# Substitutions in a minibinder against RNA 2',3'-cyclic phosphodiesterase

The target is RNA 2',3'-cyclic phosphodiesterase from Pseudoalteromonas luteoviolacea, and the binder is an 82-residue miniprotein.

Target sequence: MATRRLFFGIGLDEQATSTIQQWLSRSVAHHQPPTLARNWHITLAFLAQVDTPTTDALIEFAEQLKGAPFELQFSQSGYWAHNGIFYLPPAPSDALGSLAAPLRALSEQWQLYTNPYPYSPHITLFRNHKPTPQVRAPMTPFTLTVTKFHLYHSHSSQDGLHYTPIASFGLSA

Starting binder: QSKIISKESLKDLIELLEDGDVQEGGNFNNVDILMELLKKQFKNMGVKMSKKDLKELKKELEKSPKDNESRIKVIKEFFENQ

Computed backbone of the complex, before any changes:
């Protein structure tokens, strides 16, 4: 049965992307390139390999979710030594947690992908970078306004890794 | 073609493990947790693993270094050698 690697996520805007790119260039010492800026995002729920009928059901579920637009604040970086991930977490957000929770619960209930760890929202900037990149100056804090989220297809092509939205869901009051 | 898993399905498995690691910040240091995750993916992908093959895979993982890259490599090599 044909399956695709899927996840729900939030994309960045141009201002957030530019702020991160300038900070990485000017203030973060690293020995390998960052992840592709076109792919920067915040994951809501990773779903692993999903077939077409289940994809259609996920879209129907996500279309019925309710929520208002919200803001996320970024000011700090983090690092996970076990996989060499250097990342930016948002400040704690009840709205973000409320959006992710039903999507993550559905993935568990439908036996798709189970992460045994608490939800840890983040933007991945480096992977497999050991030891941690050296932060020489703090990033200028920035705000991301979240008005929509997407179901992404995660796939590789001749020009590298792509996260392609296959469905989009607006947040409105 | 592997006796247990096709080359295409193995590629899909490795990519989902790498992507899930990045997306969710998974920790593959606990082999029992990793095996439960793998069993779920095998089921969803239609990969049939015998109890003997699962036991051997677990044994190889327990011998590997406690980092996600090493564990993914062990999984890949396990299936490439079958």

The target's site combines positive charges (Arg5, Arg127), aromatic rings (Phe46, Tyr113, Tyr117) and exposed loop backbone. The binder meets it mainly with helix 1, helix 2 and the loop between them. All structures and effects described here come from computation, not experiment.

Each design is made from, and compared with, the best design so far, initially the starting binder.

## Design 1: N27K, N29L, K40N

In the binder's loop, Asn27 rests against the target's His82 and Tyr117, and Asn29 grazes His82. On helix 2, Lys40 touches target Gln111 and hydrogen-bonds to Thr114.

These substitutions are likely neutral for binding and are not kept. Leu29 gains contact with target Pro116 and Tyr117, perhaps offsetting lost hydrogen bonds, including the one to Thr114.

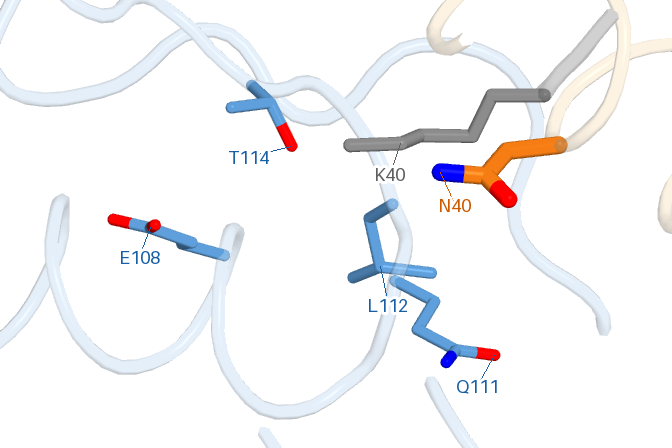
K40N near target Gln111 and Thr114, with the old side chain gray, the new one orange and target residues blue. Here and below, any dashes link polar atoms that lie close in one sampled model; the text goes by what most predictions agree on, which may be fewer bonds.

## Design 2: E15S, E18S, K40E

On binder helix 1, Glu15 forms a salt bridge with target Arg5, and Glu18 grazes target Arg127. Lys40 bonds to target Thr114.

The variant is predicted to bind far more weakly and is dropped. It has no reliable pose, so there are no contacts to interpret, though removing acids near arginines may contribute.

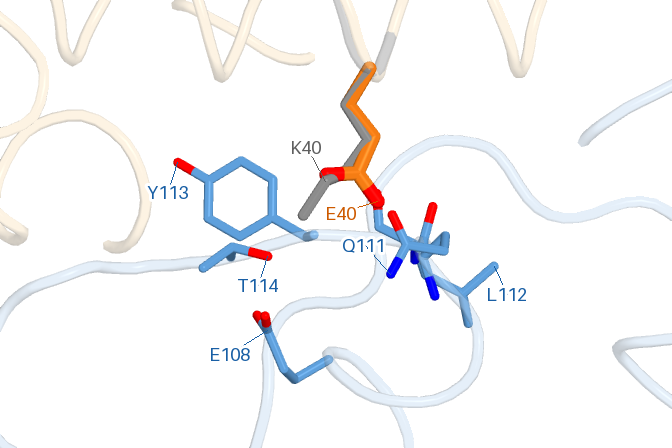
K40E, overlaid on the earlier pose, near target Glu108, Gln111 and Thr114.

## Design 3: L16Y, E24S, Q41F, N44V

Binder Leu16, on helix 1, brushes target Phe46. Loop residue Glu24 pairs with target Arg104 and bonds to Phe46 and Asn115. On helix 2, Gln41 and Asn44 bond to the target backbone at Leu112 and Gln111, respectively.

Predicted binding strength shrinks sharply, and nothing is kept. Tyr16 meets target Phe46, but the other positions lose their polar bonds, a plausible cause.

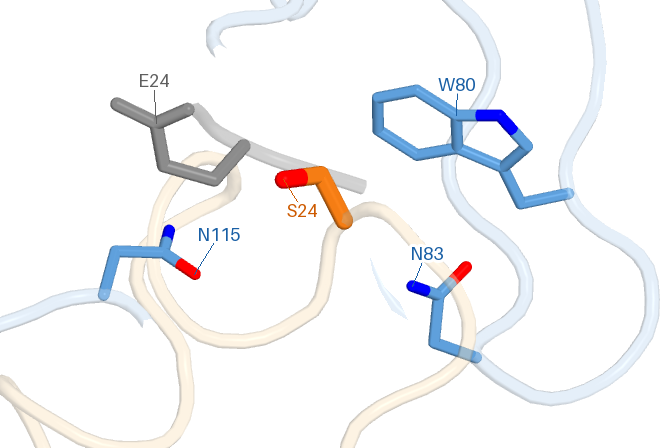
E24S, with the old binder overlaid on the new pose, near target Trp80, Asn83 and Asn115.

## Design 4: G20L, L37M, N44L, N68Q

Binder Gly20 (helix 1) grazes target Phe46 and Tyr113, while Leu37 (helix 2) leans on that tyrosine. Asn44 bonds to target Gln111, and Asn68 (helix 4) touches target Asn83.

This set greatly reduces modelled binding and is discarded. Leu20 reaches both rings and Met37 stays on Tyr113, but Leu44 and Gln68 largely disengage. The binder's loop also loses hydrogen bonds, perhaps displaced by the bulk at position 20.

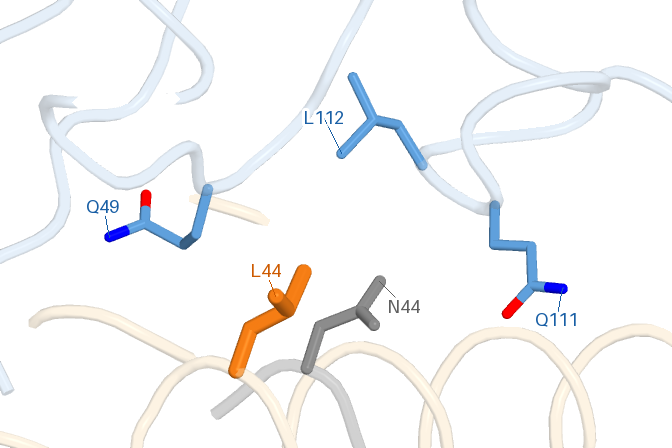
N44L near target Gln49, Gln111 and Leu112.

## Design 5: L16I, D19Y, N27D, D67E

On binder helix 1, Asp19 pairs with target Arg5 and bonds to Ser154 and Tyr163. Binder Asn27 touches target His82 and Tyr117, while Leu16 and loop residue Asp67 only skim the target.

The combination is likely very detrimental to binding and is set aside. Ile16 fits more closely, but Tyr19 loses the salt bridge and hydrogen bonds, and Asp27 loses packing. A ring may be too bulky at position 19.

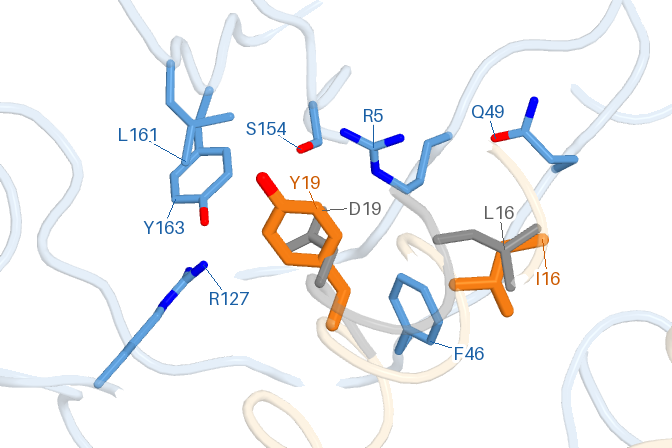
D19Y and L16I near target Arg5, Phe46, Gln49 and Tyr163.

## Design 6: D21Y, N27Y, N68L

The binder's loop residue Asp21 bonds to target Asn83, which binder Asn68 also touches. Asn27 lies against target His82 and Tyr117.

This variant is expected to bind much more weakly and is dropped. Tyr21 keeps its bond and Tyr27 meets target Tyr113 and Tyr117, but Leu68 disengages. Lost backbone bonds to target His82 and Tyr117 suggest a disturbed binder loop.

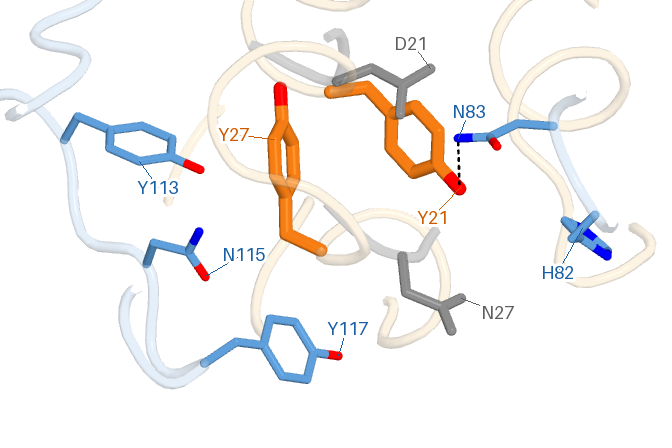
N27Y and D21Y near target His82, Asn83, Tyr113 and Tyr117.

## Design 7: D19L, I33A, L37T, Q41L

Binder Asp19 pairs with target Arg5. Along helix 2, Ile33, Leu37 and Gln41 meet target Pro116, Tyr113 and Leu112, respectively.

Computed binding strength falls steeply, so none is retained. Thr37 gains a bond to the target's Thr114 backbone, but the new leucines cannot form their predecessors' polar bonds, which probably outweighs it.

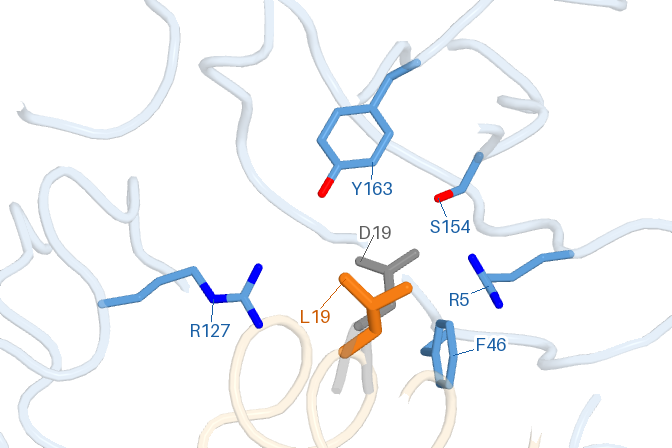
D19L near target Arg5, Phe46, Ser154 and Tyr163.

## Design 8: E15L, G26L, K40R, N44H

Binder Glu15 pairs with target Arg5, and the loop backbone at Gly26 bonds to target His82. Lys40 and Asn44 bond to target Thr114 and Gln111.

Together the substitutions severely reduce predicted binding and are discarded. No dependable pose emerges, so any cause, such as losing glycine's flexibility, remains conjecture.

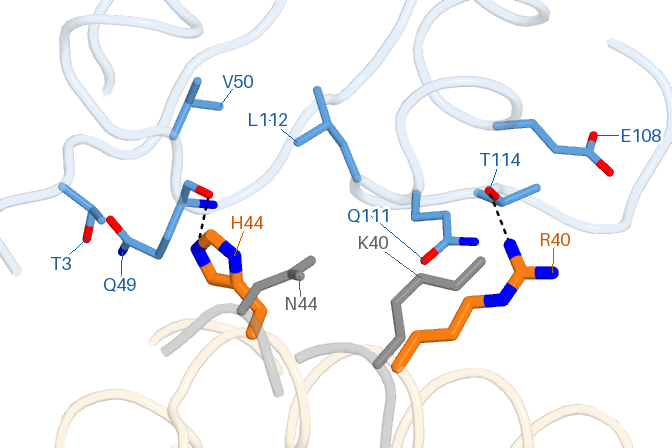
K40R and N44H near target Gln49, Glu108, Gln111 and Thr114.

## Design 9: E18Y, E24F, N27Q, Q41R

Binder Glu18 grazes target Arg127, and Glu24 pairs with target Arg104. Asn27 and Gln41 bond to target Tyr117 and Leu112.

This set is likely very harmful to binding and is not kept. The binder cannot be placed reliably, leaving no contacts to explain the result.

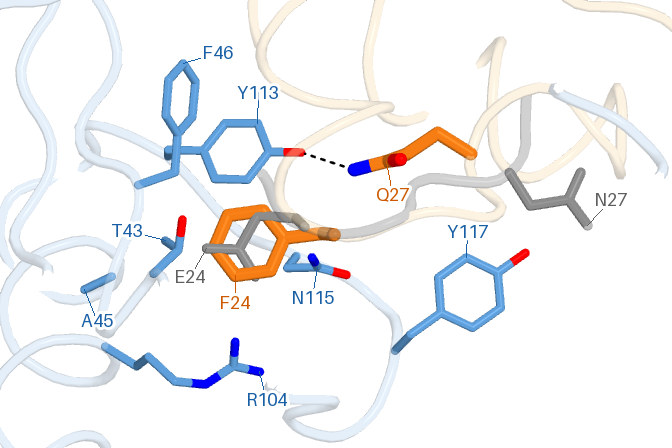
E24F and N27Q near target Phe46, Arg104, Asn115 and Tyr117.

## Design 10: D21E, Q23H, K40V, N44R

In the binder's loop, Asp21 bonds to target Asn83, and Gln23 to target His41 and Thr43. Lys40 and Asn44 hold target Thr114 and Gln111.

The variant is predicted to bind more weakly and is dropped. Glu21 switches to target Arg127, His23 preserves its bonds, and Arg44 adds one to the target's Gln49 backbone. Losing the bonds to Asn83 and Thr114 may outweigh these gains.

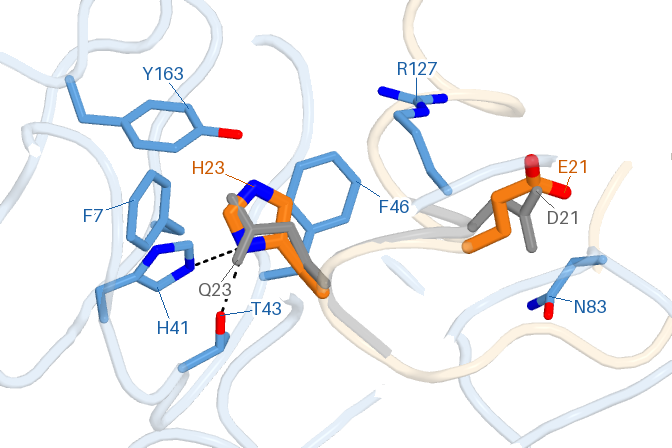
Q23H and D21E near target His41, Thr43, Asn83 and Arg127.

## Design 11: I33V, N68H, E69M

Binder Ile33 rests on target Pro116. On helix 4, Asn68 touches target Asn83 and Glu69 grazes target Asn128.

Expected binding strength shrinks greatly, and the starting binder remains the best design so far. The new residues keep the same partners, so their contacts do not explain the loss.

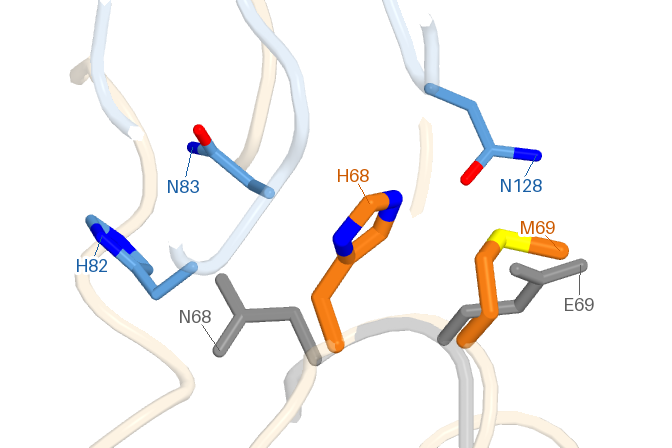
N68H and E69M near target His82, Asn83 and Asn128.

## Design 12: L16S, L37N, N44Q

Binder Leu16 only brushes the target around Gln49. Leu37 leans on target Tyr113, and Asn44 bonds to the target's Gln111 backbone.

These substitutions boost predicted binding, and all are carried forward. Ser16 bonds to target Gln49, Asn37 to the target's Thr114 backbone, and Gln44 to its Asp51 backbone. Binder Asp19 also trades its hydrogen bonds for a salt bridge with target Arg127. Polar groups of suitable reach probably help, though no substitution can be credited alone: Thr37 also bonds to Thr114 in the poorly faring design 7.

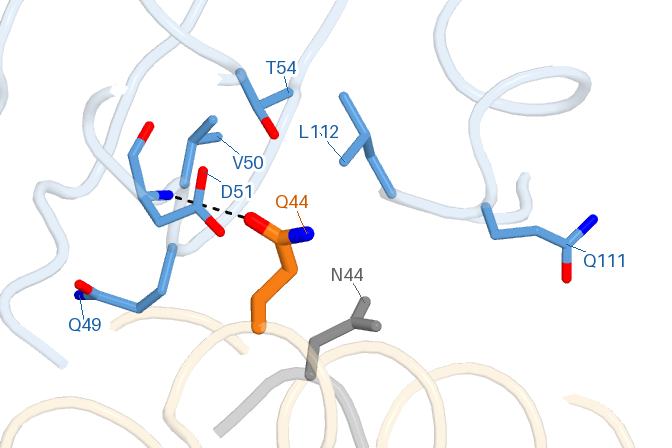
N44Q near target Gln49, Asp51, Gln111 and Leu112.

## Design 13: E15D, V22E, K40N, L61I

Binder Glu15 pairs with target Arg5, and loop residue Val22 sits against target Ile85, Thr124 and Arg127. Lys40 now pairs with target Glu108, while Leu61 (helix 3) has no stable target contact.

The set is likely beneficial for binding and becomes the best design so far. Glu22 forms a salt bridge with target Arg127 and bonds to His122 and Thr124, while Asp15 and Asn40 give up salt bridges. An acid suiting this polar, positive pocket is a plausible explanation, although V22E is not tested alone.

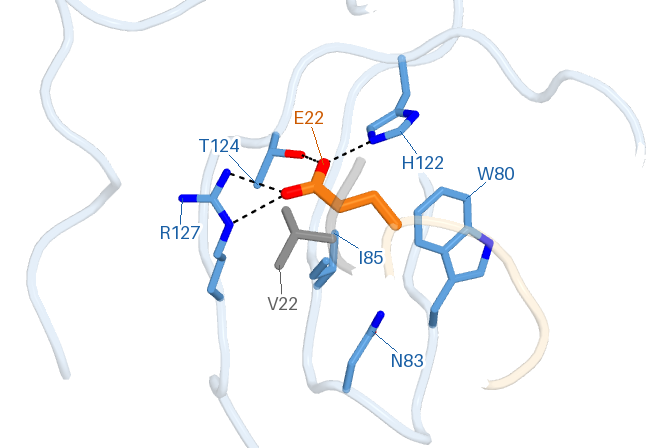
V22E near target Ile85, His122, Thr124 and Arg127.

## Design 14: D15Q, D19S, D21Q, E24M

Binder Asp15 grazes target Arg5, with which Asp19 pairs. In the loop, Asp21 now bonds to target His82 and Asn83, and Glu24 meets target Trp80 and His82.

The variant is modelled to bind about as well as the best design so far and is not adopted. Ser19 loses the salt bridge and Gln21 its bonds. Gln15 bonds to target Arg5 and Met24 lies against target Tyr113, Asn115 and Tyr117, which may compensate.

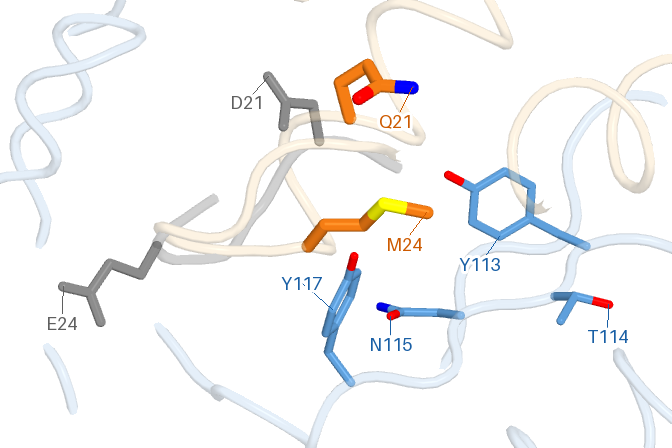
E24M and D21Q, with the old binder overlaid on the new pose, near target Tyr113, Asn115 and Tyr117.

## Design 15: E22I, E24L, N37I, M45F

Binder Glu22 engages target His122, Thr124 and Arg127, and Glu24 touches target Trp80. On helix 2, Asn37 bonds to target Thr114 and Met45 rests on target Gln49.

This set strongly reduces predicted binding and is discarded. All the new side chains touch the target, but Ile22 and Ile37 cannot make the former polar bonds, which probably contributes.

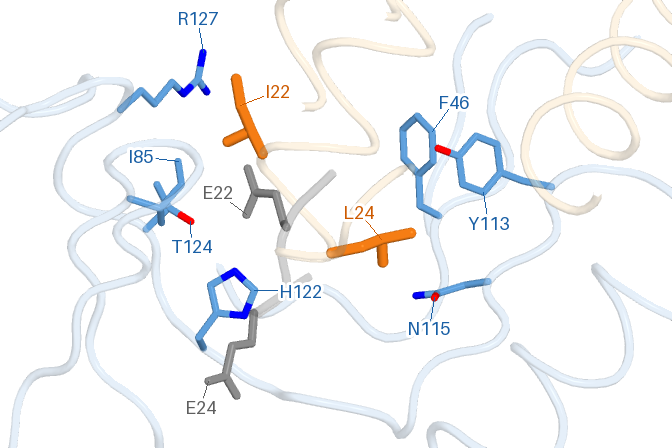
E22I and E24L near target Phe46, Tyr113, His122 and Arg127.

## The final design

Design 13 is the best overall, carrying E15D, L16S, V22E, L37N, K40N, N44Q and L61I. Its interface is confidently modelled, and it is predicted to bind more tightly than the starting binder.

Final sequence: QSKIISKESLKDLIDSLEDGDEQEGGNFNNVDILMENLKNQFKQMGVKMSKKDLKELKKEIEKSPKDNESRIKVIKEFFENQ

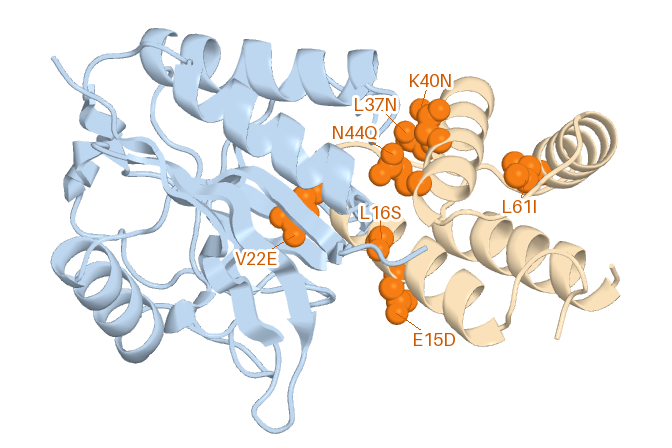
The final complex, with the target pale blue, the binder pale orange and side chains that differ from the start as orange spheres.

## What this target wants from a binder

The predictions favor polar side chains that reach specific partners, though grouped substitutions leave individual roles uncertain. In the binder's loop, they favor glutamate at 22, facing target His122, Thr124 and Arg127, while glycines at 25 and 26 supply backbone bonds. On helix 1, they favor serine at 16 for target Gln49 and a small polar residue at 19, where aspartate pairs with target Arg5. On helix 2, they favor amides at 37, 41 and 44 that bond to target backbone, with Ile33 covering target Pro116.

The predictions generally disfavor hydrophobic replacements at binder positions 19, 22, 41 and 44, and every design that replaces Asn68 fares poorly. Position 40 tolerates asparagine, and position 24 can accept methionine alongside other changes. Added packing rarely appears to repay lost hydrogen bonds and salt bridges on this surface.